Client: A methionine sits in a target loop, right against the nanobody's CDR2. What suits the surface around it? The target is the iron-sulfur cluster assembly accessory protein of a Thermoplasmata archaeon.

Target: MVTIEVTPSAREQVLKIMEKQGKPDSALRLYVQGGGCSGLSYGMSFDKLETGDEVAYREDGLTVVVDHASAPLLEGLKVDFLMGLEESGFKIYNPNAKETCSCGKSFSA

Starting nanobody: QLQLVESGGGLVQAGGSMRLSCAASRNLEFYVVGWHRQAPGKQRELVAKIALDETAYADSVKGRFTISRDNTKNTVYLQMNSLKVEDTAVYYCAAREFFVSEEYWGQGTQVTVSS

Co-folded model of the target and the binder:
């Protein structure tokens, strides 16, 4: 079982995206794939909950799911949303990462 | 691959206005999109960013420039008002998808502000 943290600011922004895409009842899917400068990278999508998905977060209208294969790499993940000149967009803090690329979008475990 | 093409640059007198466009080959909704500029002999600098409905601006352009986008046209705009000679630069559009390291850049459009 995997548990993640989603900040209020990140939750608000994800819900806005889902509403604008006409998918207010969808889940946010987080997953890990090969690639990026450190060997693994994060991905996201909006889709329906499927058999085999693990519910990692459910609060205030947002459901976040991960597939079983990604779950161990995402345990304890924190998702935030920031907007500034130096940092913008969604930020991920992954306690399972041994090394994070300088761009912040890929990691090694 | 994402392709970005800037347009709308040219010559304008100080105090004037101009709107730049950045046309993308695909939807930019899940991207952080920014406008950057590089004046002759200077380092490239960030001017404005947009992510979702949130924006951020360099202090030098706050109150004069506005970034916006139209996802139905895959286009991001930079409205530039009260232009100054020091705004003269090549302006570049750049975009990076959320959670991905790769950043895409356009080829730039020249803005020249004459006194």
């Amino acid at each position: 079982m995997v548990t993640i943290e989603v900040t209020p600011s990140a939750r608000e922004q994800v819900l806005k995206i889902m509403e604008k895409q006409g998918k207010p009842d969808s889940a946010l899917r987080l997953y890990v794939q090969g690639g990026g400068c450190s060997g693994l990278s994060y991905g996201m999508s909006f889709d329906k909950l499927e058999t085999g998905d693990e519910v990692a977060y459910r609060e205030d209208g947002l459901t976040v799911v991960v597939d079983h294969a990604s779950a161990p790499l995402l345990e304890g993940l924190k998702v935030d949303f920031l907007m500034g000149l130096e940092e913008s967009g969604f930020k991920i803090y992954n306690p399972n990462a041994k090394e994070t690329c300088s761009c912040g979008k890929s990691f090694s475990a | 691959q994402l392709q970005l093409v800037e347009s709308g640059g040219g010559l304008v007198q100080a105090g004037g206005s101009m709107r730049l466009s950045c046309a993308a080959s695909r939807n930019l909704e899940f991207y952080v999109v920014g406008w950057h500029r590089q004046a002759p002999g200077k380092q490239r600098e960030l001017v404005a960013k947009i992510a979702l409905d949130e924006t951020a601006y360099a202090d030098s352009v706050k109150g004069r420039f506005t970034i916006s986008r139209d996802n139905t046209k895959n286009t991001v705009y930079l409205q530039m008002n009260s232009l100054k000679v020091e705004d003269t630069a090549v302006y570049y559009c750049a975009a990076r998808e959320f959670f991905v390291s790769e950043e895409y850049w356009g080829q730039g459009t020249q803005v020249t502000v004459s006194s």

Consultant: That is the target's M83, numbering each chain sequentially rather than by an antibody scheme. Every structure and binding verdict here is computed, not measured. Each round edits the best design so far, the parent.

Client: The binder's L52 rests on target Q13, I17, F81 and F90, while its E54 hydrogen-bonds to Q13 and touches F81 and M83. Suppose we introduce L to E at position 52 and E to K at position 54. What happens?

Consultant: Binding is predicted to weaken, and no reliable pose emerges. Burying a carboxylate among hydrophobic side chains is probably costly, though the replacements aren't separated.

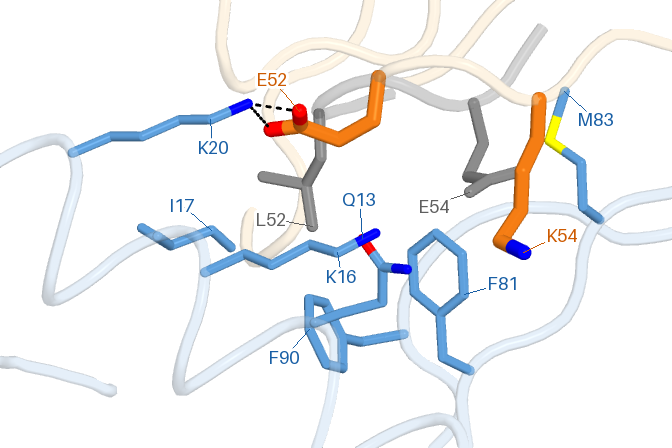
L to E at position 52 and E to K at position 54 near target Q13, I17 and F81, with old side chains gray, new ones orange and target residues blue. In every panel, a dashed line is a polar contact in that particular model; the description keeps to bonds found in a majority of the models.

Client: Binder D53 forms a salt bridge with target K20, and binder Y57 grazes target L85. With D to K at position 53 and Y to F at position 57, would it hold more firmly?

Consultant: No, less firmly, by prediction. The pose is uncertain, but lysine facing lysine would plausibly turn attraction into repulsion.

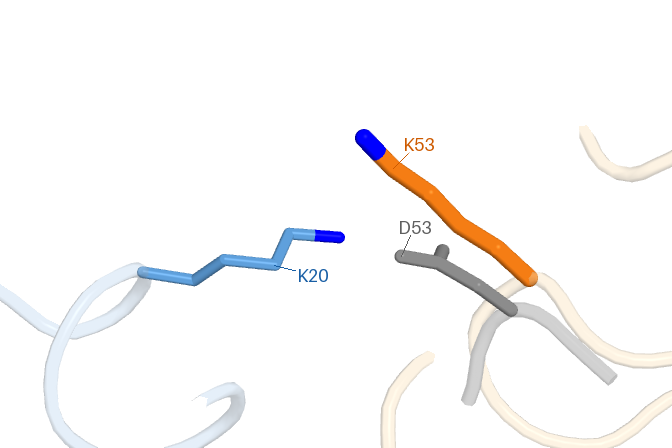
D to K at position 53, beside target K20.

Client: Take Y to F at position 57 with T to S at position 55 instead. The old residues only brush target L85 and M83, respectively. Is this a weaker or stronger partner?

Consultant: Apparently neither, in the model. Both light contacts persist. Since binder F57 is tolerated here, K53 looks responsible for the previous loss.

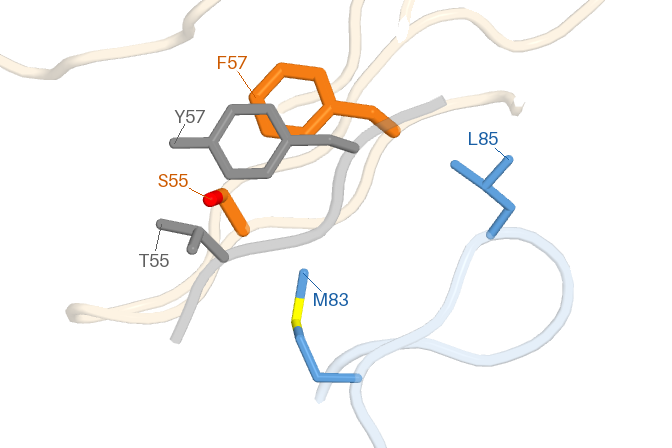
T to S at position 55 and Y to F at position 57, near target M83 and L85.

Client: Binder K49 hydrogen-bonds to target S88 and the L85 backbone, while binder S101 skims target C103 and K105. Would K to G at position 49 with S to T at position 101 strengthen the grip?

Consultant: No, predicted binding stays roughly level. G49 loses those bonds and only grazes target M83, while T101 settles against C103. Either the bonds are dispensable or the threonine compensates.

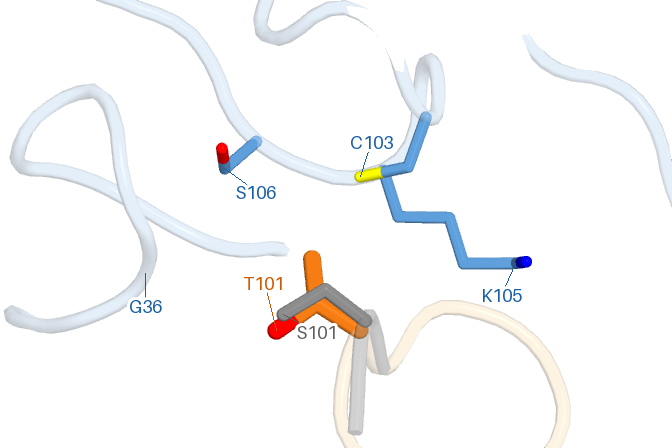
S to T at position 101, near target C103 and K105.

Client: In CDR3, F98 lies against target G89 and F90, and F99 against target M44, F90 and I92. Suppose we make F to L at position 98 and F to V at position 99.

Consultant: Little change is expected. L98 still meets target F90 and adds a backbone-to-backbone hydrogen bond with it, while V99 keeps the same partners. This patch seems to accept hydrophobic side chains without rings.

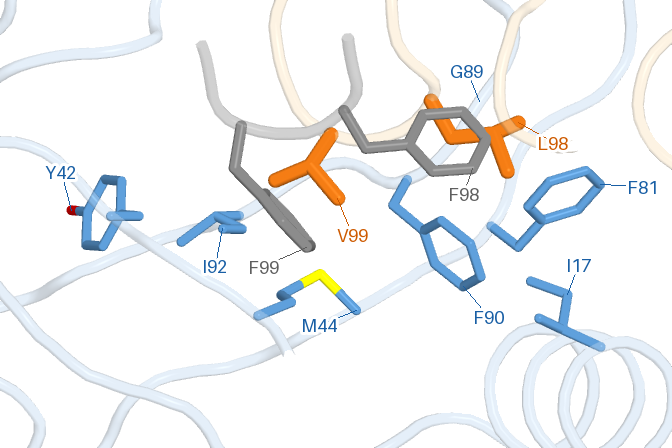
F to L at position 98 and F to V at position 99, near target M44, F90 and I92.

Client: Binder V100 lightly touches target K105. If V to E at position 100 accompanied F to V at position 99, on that same patch, would the hold be firmer?

Consultant: No, it is predicted to loosen, with no dependable pose. V99 is tolerated in the previous round, so suspicion falls on E100. The contacts don't explain it, since a nearby lysine might have welcomed glutamate.

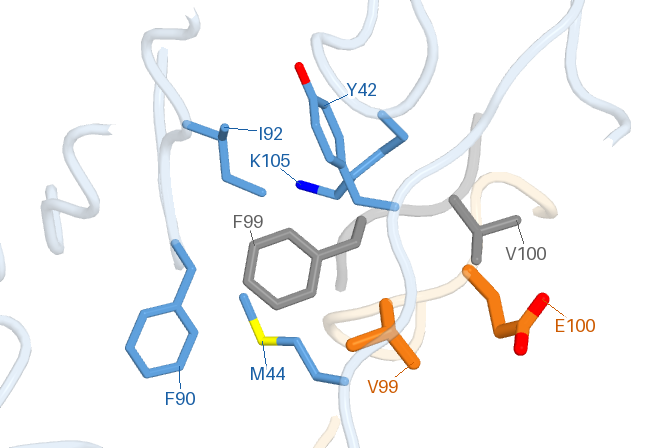
F to V at position 99 and V to E at position 100, near target M44, I92 and K105.

Client: Next come F to V at position 30 and A to V at position 58. Binder F30 presses on target I17, Q21 and F46, and A58 hardly reaches target L85. Weaker or stronger?

Consultant: Stronger, the prediction says, and this becomes the parent. V58 packs against target L85, V30 only brushes I17 and Q21, and binder E29 gains contact with target K20. Better hydrophobic cover of L85 may help, but neither replacement can take sole credit.

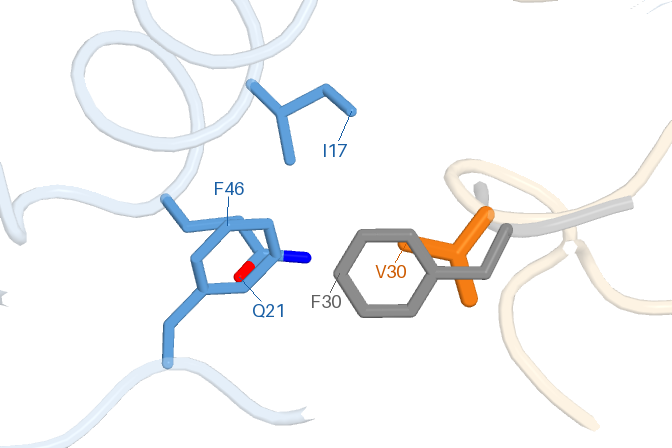
F to V at position 30, near target I17, Q21 and F46.

Client: In this parent, V32 sits on target S88, and E54 on target F81 and M83. Would V to T at position 32 with E to V at position 54 tighten the grip?

Consultant: No, the computed grip weakens, and the pose is unresolved. A hydroxyl may suit position 32 poorly, or valine may lack the reach needed at 54.

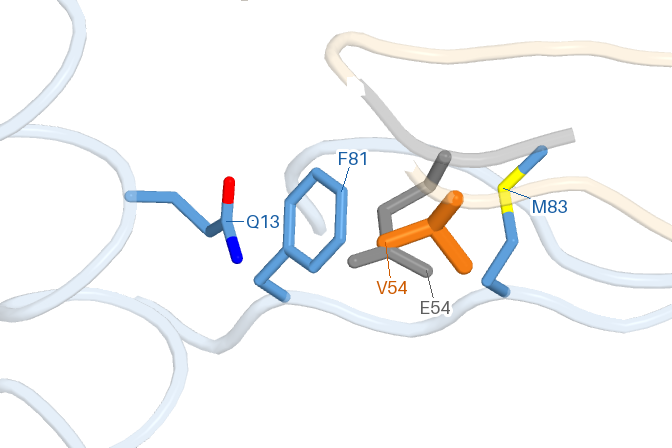
E to V at position 54, near target Q13, F81 and M83.

Client: Suppose we combine V to D at position 30, V to I at position 58, R to K at position 96 and S to G at position 101. The valines meet the target as before, at I17, Q21 and L85. Binder R96 hydrogen-bonds to the target's S88 backbone, and S101 leans on target K105.

Consultant: Binding is expected to weaken. D30 hydrogen-bonds to target Q21 and I58 keeps L85, but K96 loses the backbone bond and G101 scarcely touches K105. Binder L52 and E54 also leave target F81. These losses may outweigh the new contacts.

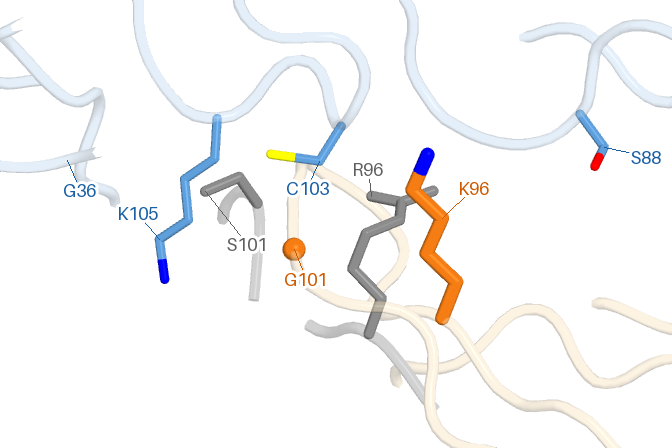
R to K at position 96 and S to G at position 101, near target S88, C103 and K105.

Client: With K to W at position 49 and S to D at position 101, would it hold more firmly? That replaces the lysine bonded to target L85 and S88, and the serine against K105.

Consultant: No, far less firmly in the prediction, with no trustworthy pose. Since glycine is tolerated at 49, crowding by tryptophan seems likelier than lost bonds alone. D101 may contribute too.

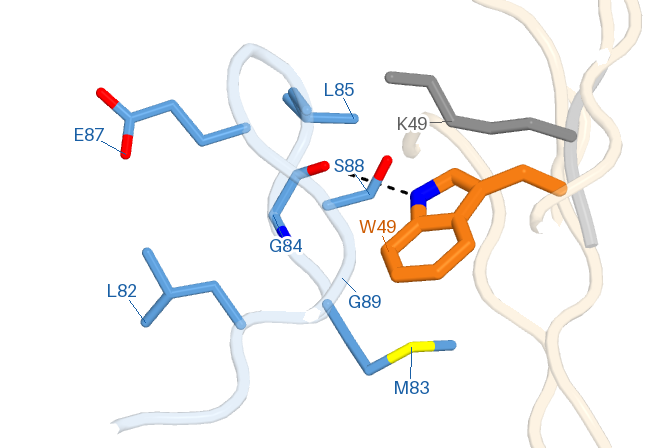
K to W at position 49, near target M83, L85 and S88.

Client: What about K to R at position 49, by the same L85 and S88, plus A to K at position 51, where alanine touches target M83? A weaker or stronger partner?

Consultant: Much weaker, as modelled, and its placement is unclear. Arginine preserves the charge, so I suspect too much bulk against the target loop, or K51 bringing charge against the methionine.

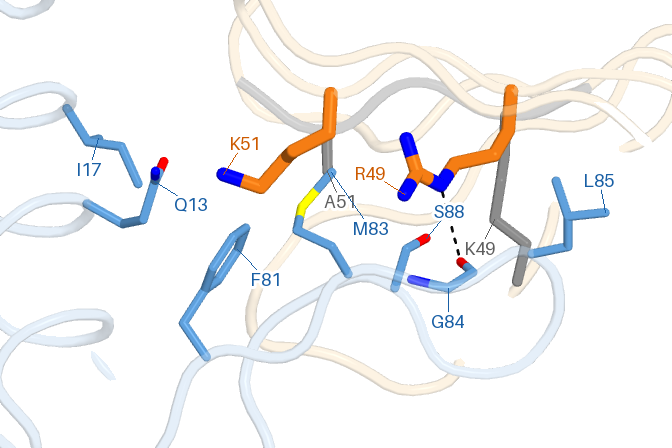
K to R at position 49 and A to K at position 51, near target F81, M83 and S88.

Client: Binder V32 contacts target S88, and binder L52 contacts target Q13, I17 and F81. Would V to N at position 32 with L to Y at position 52 strengthen the grip?

Consultant: No, predicted binding falls sharply, leaving no credible pose. Tyrosine may be too large there, and asparagine is another polar residue at 32 in a losing pair.

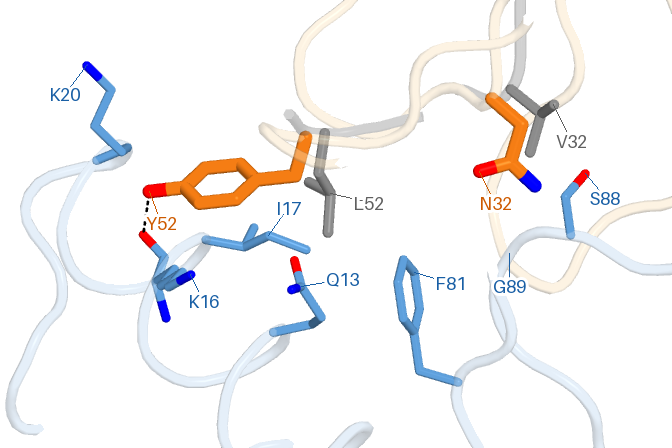
V to N at position 32 and L to Y at position 52, near target I17, F81 and S88.

Client: Suppose we introduce E to D at position 29 and I to L at position 50. Binder E29 lies along target K20, and I50 just reaches target M83.

Consultant: Probably little change, the model suggests. The shorter D29 only grazes target K20 and Q21, and L50 stays marginal. Neither contact appears to bear much load.

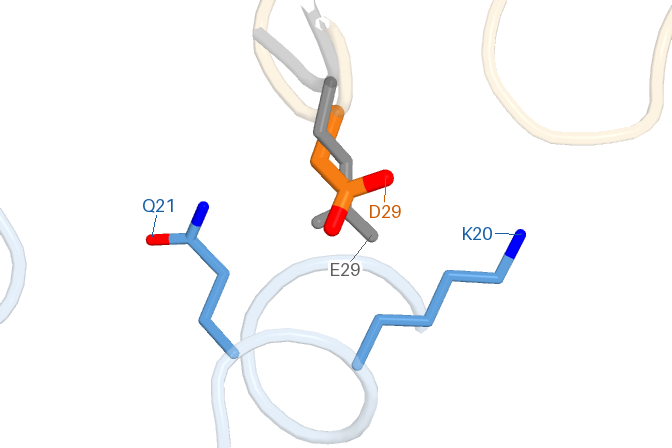
E to D at position 29, near target K20 and Q21.

Client: Binder L52 still sits on target Q13, I17 and F81, and V100 skims target Y42 and K105. With L to V at position 52 and V to R at position 100, would it hold more firmly?

Consultant: Yes, far more firmly by prediction, making this the parent. V52 keeps those partners and adds target K16. R100 brushes target Y31, Q33, Y42, G43 and K105, and binder F98 gains target M44. Compact valine may seat better against the helix while arginine suits a fairly polar edge, but their shares are unknown.

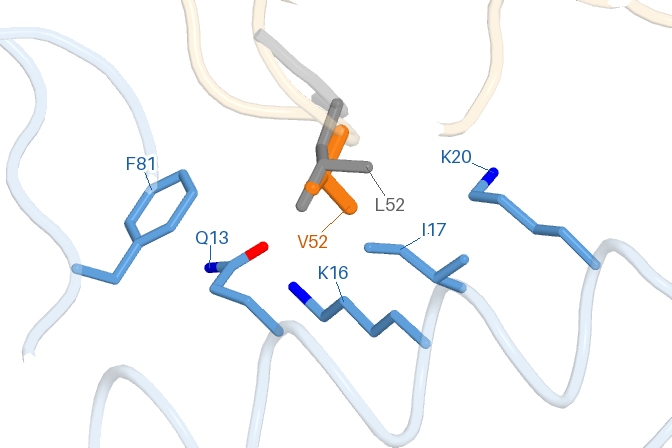
L to V at position 52, near target Q13, K16, I17 and F81.

Client: Now take T to I at position 55, which grazes target M83, and R to Y at position 100, with its light contacts around target Y42. Weaker or stronger?

Consultant: Weaker, it appears from the model. Y100 hydrogen-bonds to target Y31 and rests on G43, while I55 remains peripheral. Those contacts don't account for the decline.

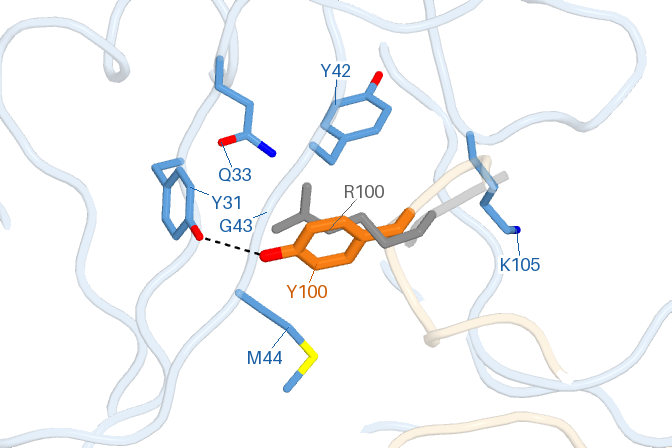
R to Y at position 100, near target Y31, Y42 and G43.

Client: Consider E to D at position 29, V to L at position 30, E to K at position 54 and R to Q at position 100. On the target, the old residues respectively touch K20, skim I17, Q21 and F46, cover F81 and M83, and brush the Y42 area. Would the grip strengthen?

Consultant: Yes, predicted binding strengthens, and all four carry forward. L30 nestles against target I17, M44 and F46. D29 hydrogen-bonds to target Q21, and Q100 to the Y42 backbone. K54 lies across target Q13, F81 and M83 despite the like charge of K16, and binder D53 switches its salt bridge from target K20 to K16. Fuller packing and new hydrogen bonds plausibly act together.

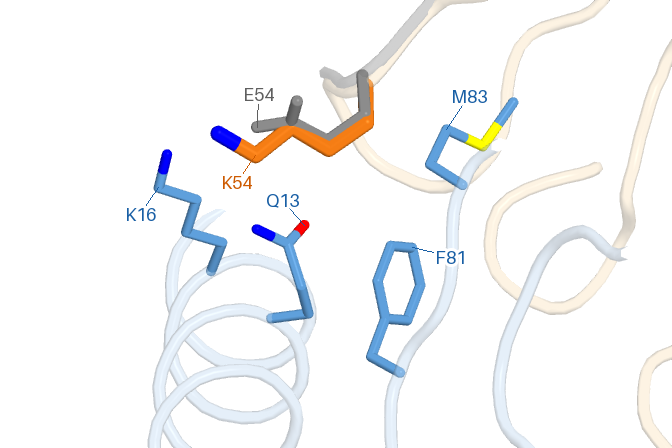
E to K at position 54, near target Q13, K16, F81 and M83.

Client: Suppose we make V to R at position 58, which sits on target L85, and Q to N at position 100, which bonds to the target's Y42 backbone.

Consultant: Binding would probably weaken, according to the prediction. R58 hardly meets L85, N100 has no stable contact, and binder D29 and K49 lose hydrogen bonds to target Q21 and G84. Arginine may be a poor match for leucine, and asparagine too short.

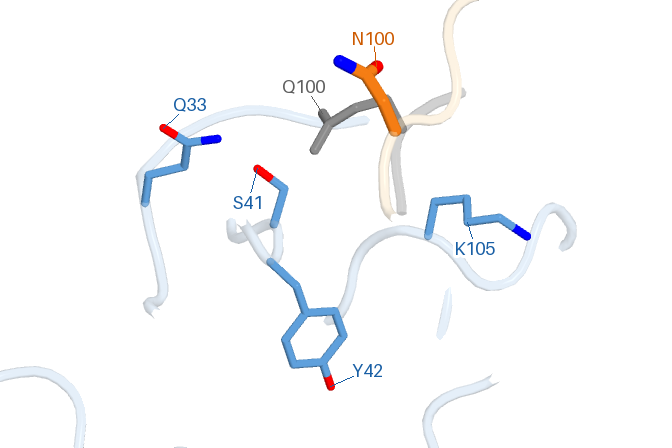
Q to N at position 100, near target Q33, Y42 and K105.

Client: Which design comes out best?

Consultant: The parent carrying D29, L30, V52, K54, V58 and Q100. It has a confidently modelled interface and is predicted to bind far better than the start.

Its sequence: QLQLVESGGGLVQAGGSMRLSCAASRNLDLYVVGWHRQAPGKQRELVAKIAVDKTAYVDSVKGRFTISRDNTKNTVYLQMNSLKVEDTAVYYCAAREFFQSEEYWGQGTQVTVSS

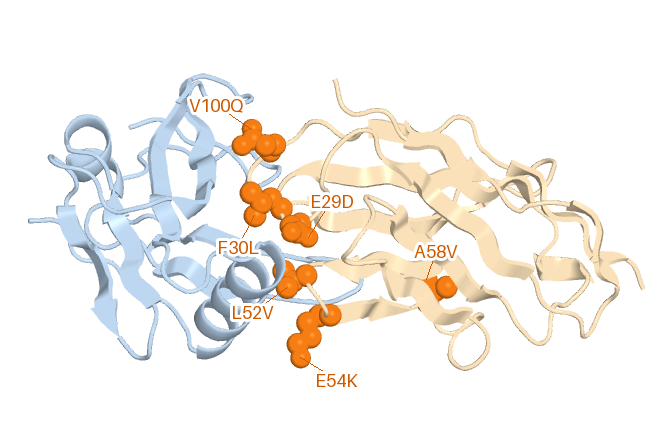
The final complex, with the target pale blue, the binder pale orange and side chains that differ from the start as orange spheres.

Client: So what does this target want from a binder?

Consultant: The predictions favor modestly sized hydrophobic residues: binder L30 against target I17, M44 and F46, V52 against I17 and F81, and V58 against L85. Binder positions 98 and 99 cover the patch around target F90, with or without rings. The target loop from M83 to S88 suits binder V32, A51 and K49.

Around these, they favor an acid at binder position 53 facing the target's helical lysines, a long side chain at 54 across F81 and M83, and glutamine or arginine at 100. Since the replacements come in groups, the warnings are inferences: avoid extra bulk at 49 and 51, glutamate or tyrosine at 52, positive charge at 53 or 58, polar residues at 32, and glutamate, tyrosine or asparagine at 100.